# Designing a nanobody against a HicB family antitoxin

The target is a type II toxin-antitoxin system HicB family antitoxin from an Acidobacteriota bacterium.

Target sequence: MAVVHIEAEIPWRIRRVYGEHWVGICDPLELTVESETWADLMEDIALTLDAMLHDLLSNNELDQFLQDRGWTAHGPTDGAEAVRFDVPFIPALVQPDDSTAAFHR

Starting nanobody, numbered sequentially rather than by an antibody scheme: EVQLVESGGGLVQAGGSLRLFCAASGFIISEVFIAWLRQAPGKRREWVALINENGDINYADSVKDRFTISRDNAKNTVSLQMNSLKPEDTAIYFCARFGPGASSLWGQGTQVTVSS

Computed backbone of the complex, before any changes:
């Protein structure tokens, strides 16, 4: 499995919904991901981004998608070997209208 | 009410076949990105088959030519036909919705065990 590394800044707003549910929202890509734990959310975001790039690659849309956003890809792009995309993202914890919670950063 | 439910898992001998089903409730599966993913014991989840809202299909290299994803819009289901199964295909298989325009949603998974 070869890894293609993406250079990008992909912001995600992360909210905790009443202690047992996590929601991540990526406005630039119009993605929403929900998970039970922080760790699951991070994994699910990574899987979502990897799957999305594979869809774009299989449709010959990936190069244009990256170019339109100023993103770059590094790694093997040729050949018979399976590829996995390593897509960085920038999580930022966002609290709804609760100033007390903001002190737990 | 918005959910995905997997079924069709079980125990099968190596070289055998199995068909999984994913039933969607509360949304129309032809309007979203649907994937099958799997998680083997002690490993991270990996996607195995994708179908987008335009009907474009993609497979992970490890299952290409052995697995076939299909969508039945009348039944609001997606299926995964798995042929030539190998022990390394043993995993919990999940159906998931994600991609632009919809929040992610995961089923609870169905166990597939391939014995040698």
């Amino acid at each position: 499995m070869a890894v293609v590394h993406i250079e990008a800044e992909i912001p995600w707003r992360i909210r905790r919904v009443y202690g047992e549910h996590w929601v991540g929202i990526c406005d630039p890509l119009e993605l929403t991901v929900e998970s039970e734990t922080w760790a699951d959310l991070m994994e699910d975001i990574a899987l979502t981004l990897d799957a999305m790039l594979h869809d774009l690659l299989s449709n010959n849309e990936l190069d244009q998608f990256l170019q339109d956003r100023g993103w770059t890809a590094h790694g093997p792009t040729d050949g018979a070997e399976a590829v996995r995309f390593d897509v960085p993202f920038i999580p930022a914890l966002v609290q709804p209208d609760d100033s007390t919670a903001a002190f737990h950063r | 009410e918005v959910q995905l439910v997997e079924s069709g898992g079980g125990l099968v001998q190596a070289g055998g076949s199995l068909r999984l089903f994913c039933a969607a409730s509360g949304f129309i599966i032809s309007e979203v990105f649907i994937a099958w993913l799997r998680q083997a014991p002690g490993k991270r989840r990996e996607w195995v088959a994708l179908i987008n809202e335009n009907g474009d299909i993609n497979y992970a290299d490890s299952v290409k030519d052995r697995f076939t994803i299909s969508r039945d819009n009348a039944k609001n289901t997606v299926s995964l036909q798995m042929n030539s199964l190998k022990p390394e295909d043993t995993a919990i298989y999940f159906c998931a919705r994600f991609g632009p325009g919809a929040s992610s949603l995961w089923g609870q998974g169905t166990q597939v065990t391939v014995s040698s």

All structures and binding effects here are computed predictions, not measurements.

## Trial 1: D56E and N58G

Problem: In the binder's CDR2, D56 rests against target N59, while N58 touches target S58 and hydrogen-bonds to the backbone of target H54. What do D56E and N58G do?

Solution: The pair is predicted to weaken binding, and no reliable pose emerges. Losing the N58 side chain may contribute, since glycine cannot replace its contacts. The template, meaning the best design so far, remains the starting nanobody.

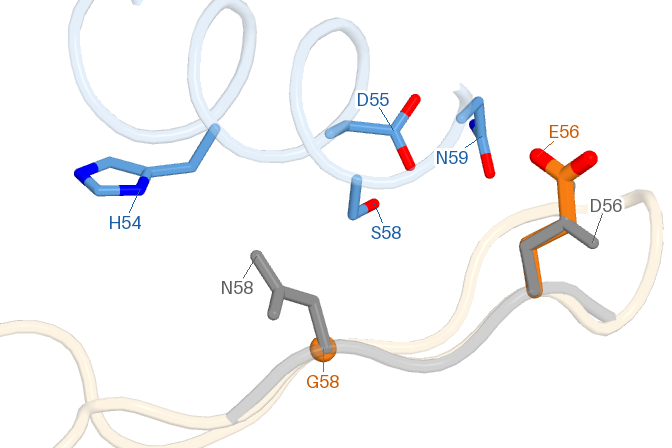
N58G and D56E are overlaid on the earlier pose near target H54, D55, S58 and N59, with old side chains gray, new ones orange and target residues blue. In every panel, a dashed line is a polar contact in that particular model; the text counts only contacts that most of the models share.

## Trial 2: F98S and G101P

Problem: In CDR3, F98 lies against T48 and A51 on a target helix, and G101 makes a backbone hydrogen bond with E30 on a target strand. How do F98S and G101P fare?

Solution: Binding is predicted to weaken, so neither is kept. The pose is uncertain, but either swap could hurt: serine gives up hydrophobic surface, and proline restricts the backbone and lacks its amide hydrogen.

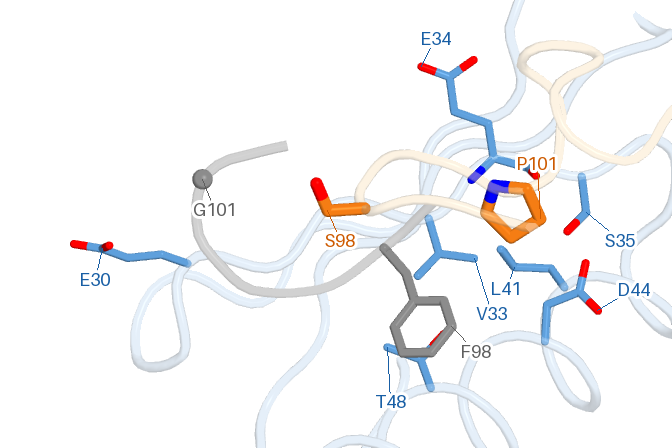
F98S and G101P are placed on the earlier pose near target E30, V33, D44 and T48.

## Trial 3: F33L and S103R

Problem: F33 in CDR1 contacts target D55, and S103 in CDR3 contacts target T32. What follows from F33L and S103R?

Solution: Together they are predicted to strengthen binding, and both enter the template. R103 keeps the T32 contact and adds a salt bridge to target E34. L33 still meets D55, and both it and binder P100 now reach target M52. Charge pairing and better packing are plausible causes, though their shares cannot be separated.

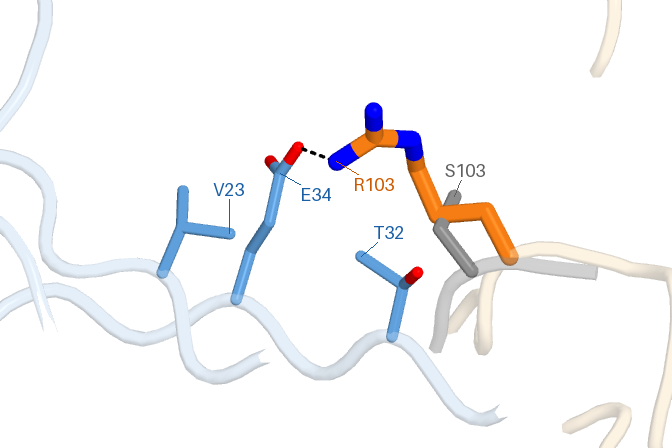
S103R is shown with target V23, T32 and E34.

## Trial 4: D56R and P100Y

Problem: Binder D56 touches target N59, and P100 in CDR3 sits against target M52. What happens with D56R and P100Y?

Solution: These swaps are predicted to weaken binding sharply and are dropped. No dependable pose shows why. Tyrosine may crowd the interface or loosen a loop that proline shapes, while arginine adds length and reverses a charge.

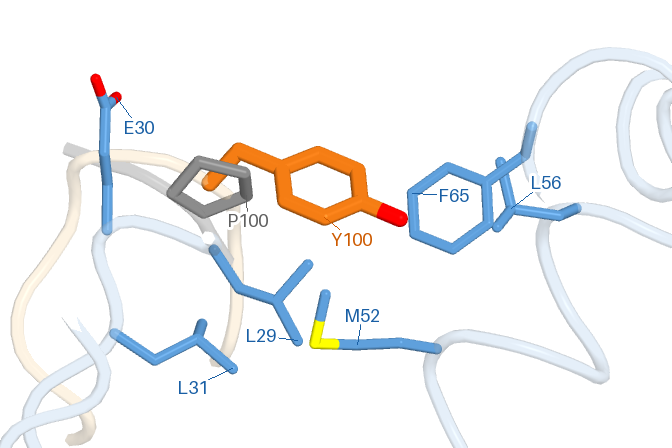
P100Y appears among target L29, E30, L31 and M52.

## Trial 5: L33Y and R103Y

Problem: Binder L33 contacts target M52 and D55, while R103 lies along target T32 and salt-bridges E34. What if both become tyrosine?

Solution: The change is predicted to weaken binding, and the template stands. Y33 hydrogen-bonds to D55, Y103 to E34, and binder D56 to target N59, while binder L50 gains contact with D55. These gains apparently fail to repay the lost salt bridge, the lost M52 contact and the separation of binder R45 from target L47.

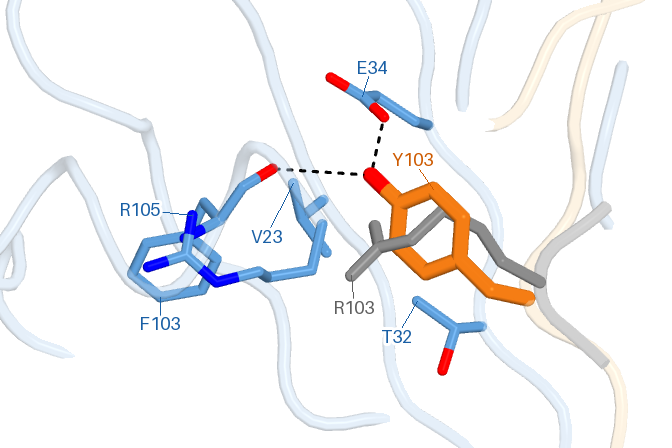
R103Y is drawn beside target V23, T32 and E34.

## Trial 6: D56Q and F98Y

Problem: Binder D56 leans on target N59, and F98 covers target T48 and A51. Do D56Q and F98Y help or hurt?

Solution: They are predicted to weaken binding and are set aside. Q56 gains a hydrogen bond to N59 and Y98 keeps both neighbors, so the contacts do not explain the result. Burying the tyrosine hydroxyl is one possible cost.

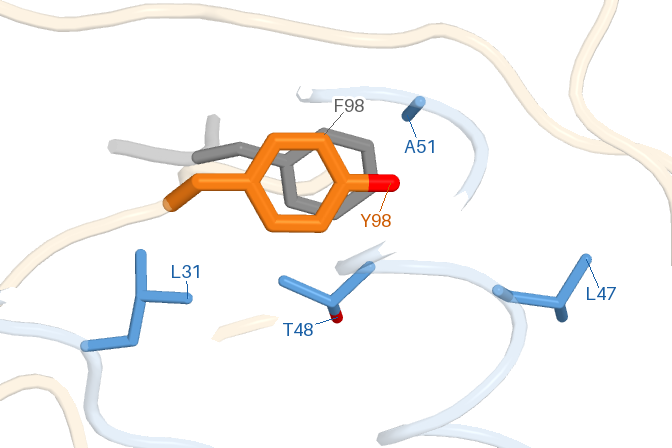
F98Y is shown with target L31, L47, T48 and A51.

## Trial 7: L50R and D56E

Problem: In CDR2, L50 meets target A51 and D56 meets target N59. What is the effect of L50R with D56E?

Solution: Binding is predicted to weaken greatly, leaving the template unchanged. The variant has no settled pose. A long, charged arginine probably fits poorly against a small nonpolar alanine, although D56E may share the blame.

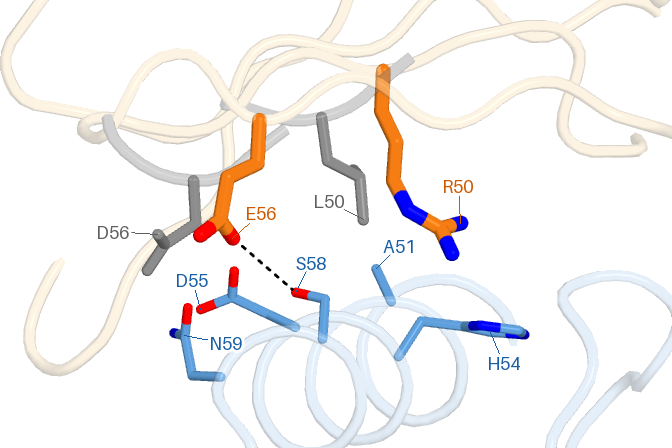
L50R and D56E appear with target A51, H54, D55 and N59.

## Trial 8: N58P, P100Q and S104R

Problem: Binder N58 contacts target H54 and S58, P100 touches target M52, and S104 in CDR3 pairs its backbone with that of target T32. How do N58P, P100Q and S104R affect binding?

Solution: The trio is predicted to weaken binding severely and is discarded. Without a reliable pose, the cause stays open. Moving prolines in and out could reshape both loops, and arginine may be too large beside the target strand.

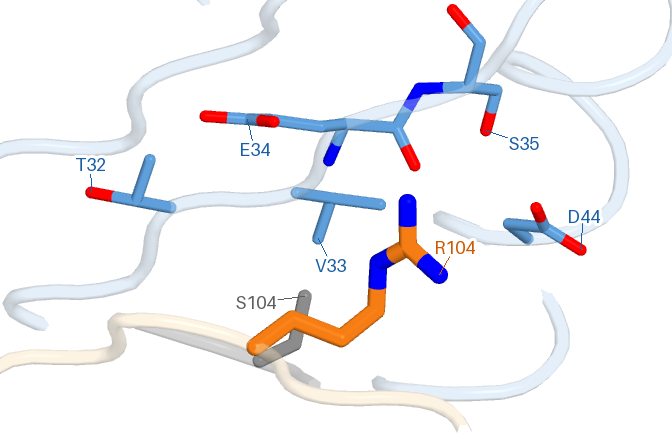
S104R is laid onto the earlier pose near target T32, V33, E34 and D44.

## Trial 9: G101H and R103Y

Problem: Binder G101 shares a backbone hydrogen bond with target E30, and R103 contacts target T32 and E34. What comes of G101H and R103Y?

Solution: This combination is predicted to weaken binding and is not kept. The pose shifts. H101 hydrogen-bonds to E30, but no longer backbone to backbone, and Y103 retains only T32. Losing both the backbone pairing and the E34 salt bridge probably loosens CDR3's hold on the strand.

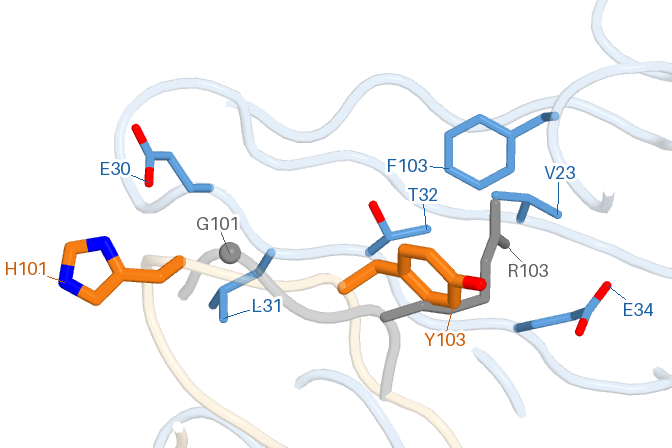
G101H and R103Y are shown near target E30, L31, T32 and E34.

## Trial 10: L33F, G99S and R103H

Problem: Binder L33 meets target M52 and D55, G99 in CDR3 grazes target E30, L31 and M52, and R103 pairs with target E34. What do L33F, G99S and R103H do?

Solution: They are predicted to weaken binding substantially, so the template holds. No trustworthy pose results. Histidine, shorter than arginine and mostly neutral, is unlikely to preserve the salt bridge, and the other swaps add bulk where space may be limited.

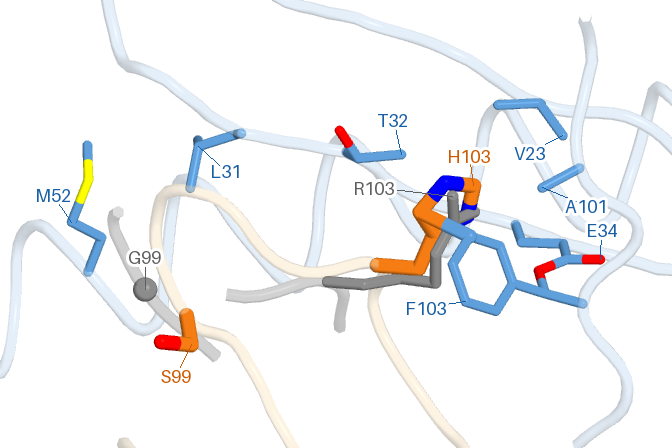
R103H and G99S are drawn with target L31, T32, E34 and M52.

## Trial 11: N52S

Problem: N52 in CDR2 rests on target D55 and hydrogen-bonds to both D55 and N59. What does N52S do alone?

Solution: This single swap is predicted to weaken binding greatly and is not adopted. The pose is unresolved. With the rest of this loop as it stands, the shorter serine may struggle to reach asparagine's partners.

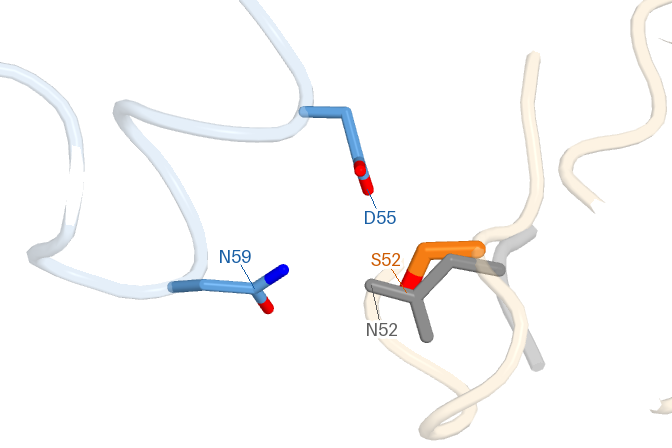
N52S is shown beside target D55 and N59.

## Trial 12: N52S, D56N and I57T

Problem: Binder N52 bonds to target D55 and N59, D56 touches N59, and neighboring I57 has no steady target contact. How does N52S fare alongside D56N and I57T?

Solution: The three are predicted to strengthen binding, and all join the template. S52 hydrogen-bonds to D55 and N59, N56 bonds to N59, and T57 brushes target S58, though binder P100 loses its packing against target M52.

Because N52S alone is unfavorable, one or both companions must make the difference. Removing the negative charge at binder position 56 may let the loop settle near the acidic target D55, within serine's reach.

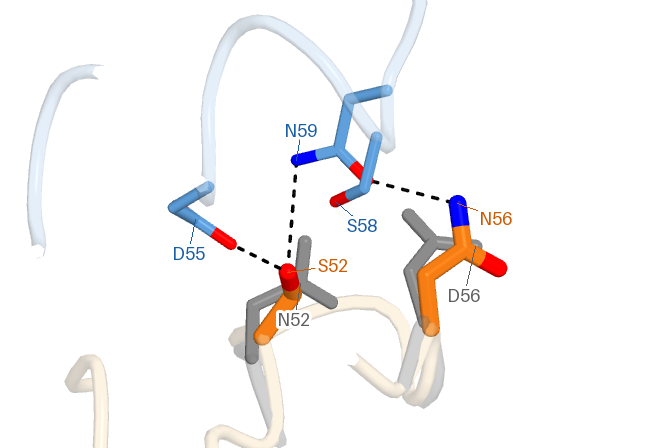
N52S and D56N appear with target D55, S58 and N59.

## Trial 13: L50G and A102V

Problem: Binder L50 contacts target A51, while A102 in CDR3 only skims target E30 and T32. What results from L50G and A102V?

Solution: Binding is predicted to strengthen, and both swaps are carried forward. G50 has no steady contact, and V102 just grazes T32. Elsewhere, binder S104 gains a hydrogen bond to target T48. In the binder's framework, W47 loses a hydrogen bond to target D50, D61 leaves target A82, and R44 approaches the like-charged target R84.

These mixed changes offer no clear explanation. Removing leucine may allow the surfaces to settle differently, but neither swap is tested alone.

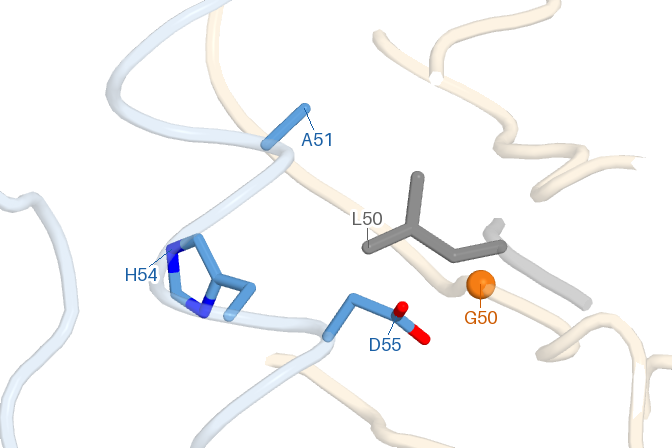
L50G is drawn with target A51, H54 and D55.

## Trial 14: S104W

Problem: Binder S104 now hydrogen-bonds to target T48 as well as to the backbone of target T32. What happens with S104W?

Solution: Tryptophan is predicted to weaken binding drastically, so serine stays. No convincing pose is found. The large ring probably cannot fit between the target's strand and helix, and it also removes the serine hydroxyl.

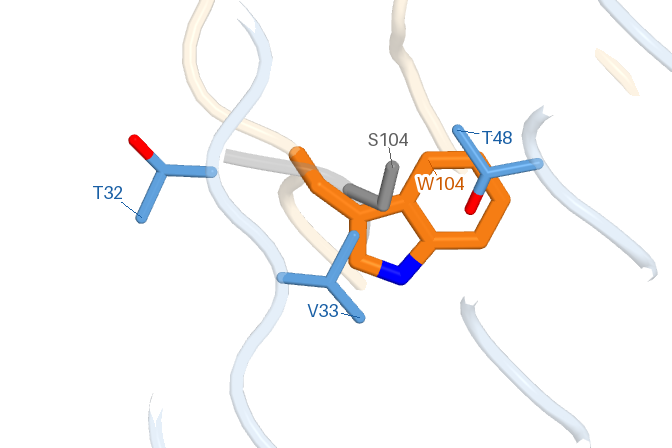
S104W is shown among target T32, V33 and T48.

## Trial 15: P100H and R103Y

Problem: Binder P100 lightly touches target L29, E30 and L31, and R103 contacts target T32 and E34. How do P100H and R103Y fare?

Solution: The pair is predicted to weaken binding heavily and is dropped, with no reliable pose to inspect. Every variant replacing R103 or P100 has fared worse, which suggests that the salt bridge and loop shape matter, though neither position is changed in isolation.

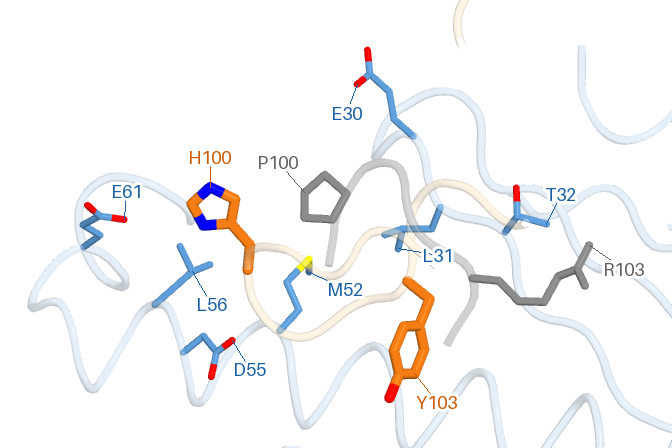
R103Y and P100H appear near target E30, L31, T32 and M52.

## Trial 16: S104T

Problem: Binder S104 links the backbone of target T32 with target T48 through hydrogen bonds. What does S104T do?

Solution: Threonine is predicted to strengthen binding and enters the template. Both bonds persist, so the contacts alone do not explain the gain. Its branched side chain may favor the extended backbone needed for strand pairing, or its methyl group may fill a space too small for tryptophan.

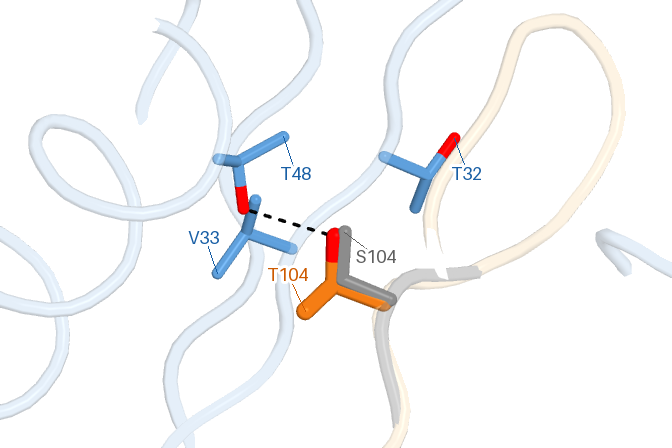
S104T is shown among target T32, V33 and T48.

## Trial 17: S52H and N56S

Problem: Binder S52 hydrogen-bonds to target D55, S58 and N59, and binder N56 also bonds to N59. What follows from S52H and N56S?

Solution: Binding is predicted to weaken sharply, and neither swap is kept. H52 only grazes D55 and N59, S56 scarcely reaches N59, and binder L33 loses contact with target A51. The lost hydrogen bonds are the likely cause, with histidine perhaps too bulky at position 52 and serine too short at 56.

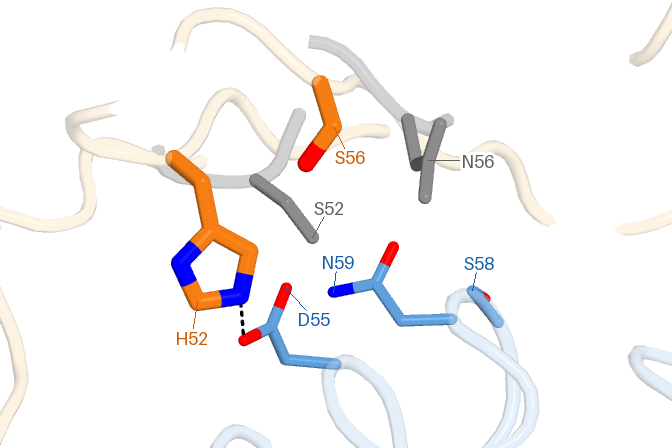
S52H and N56S are drawn with target D55, S58 and N59.

## The final design

The best design comes from trial 16 and is predicted to bind far more strongly than the starting nanobody. It carries F33L, L50G, N52S, D56N, I57T, A102V, S103R and S104T.

Final sequence: EVQLVESGGGLVQAGGSLRLFCAASGFIISEVLIAWLRQAPGKRREWVAGISENGNTNYADSVKDRFTISRDNAKNTVSLQMNSLKPEDTAIYFCARFGPGVRTLWGQGTQVTVSS

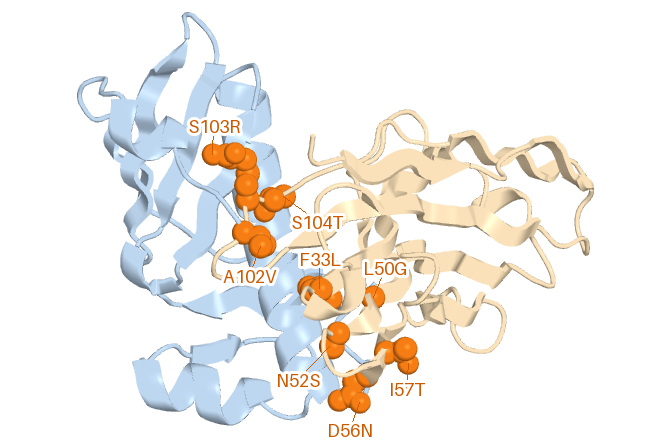
The whole final complex shows the target in pale blue and the binder in pale orange, with side chains that differ from the start as orange spheres.

## What this target wants from a binder

Along the target strand, the predictions favor a CDR3 that pairs backbone to backbone, with binder G101 on target E30 and binder T104 on target T32. Position 104 suits a small hydroxyl side chain near target T48, preferably threonine. Position 103 suits arginine, whose length and charge complement target E34.

Along the helix, they favor hydrophobic cover from binder L33 and F98, supported by framework W47 and W106. Near target D55, S58 and N59, they favor compact, neutral hydrogen-bonding groups: binder S52 and N56, introduced together with T57.

The predictions argue against tryptophan at binder position 104 and against N52S on its own. Less certainly, because the swaps come in combinations, they discourage arginine at 50, histidine at 52, longer side chains at 56, and replacing F98, P100, G101 or R103.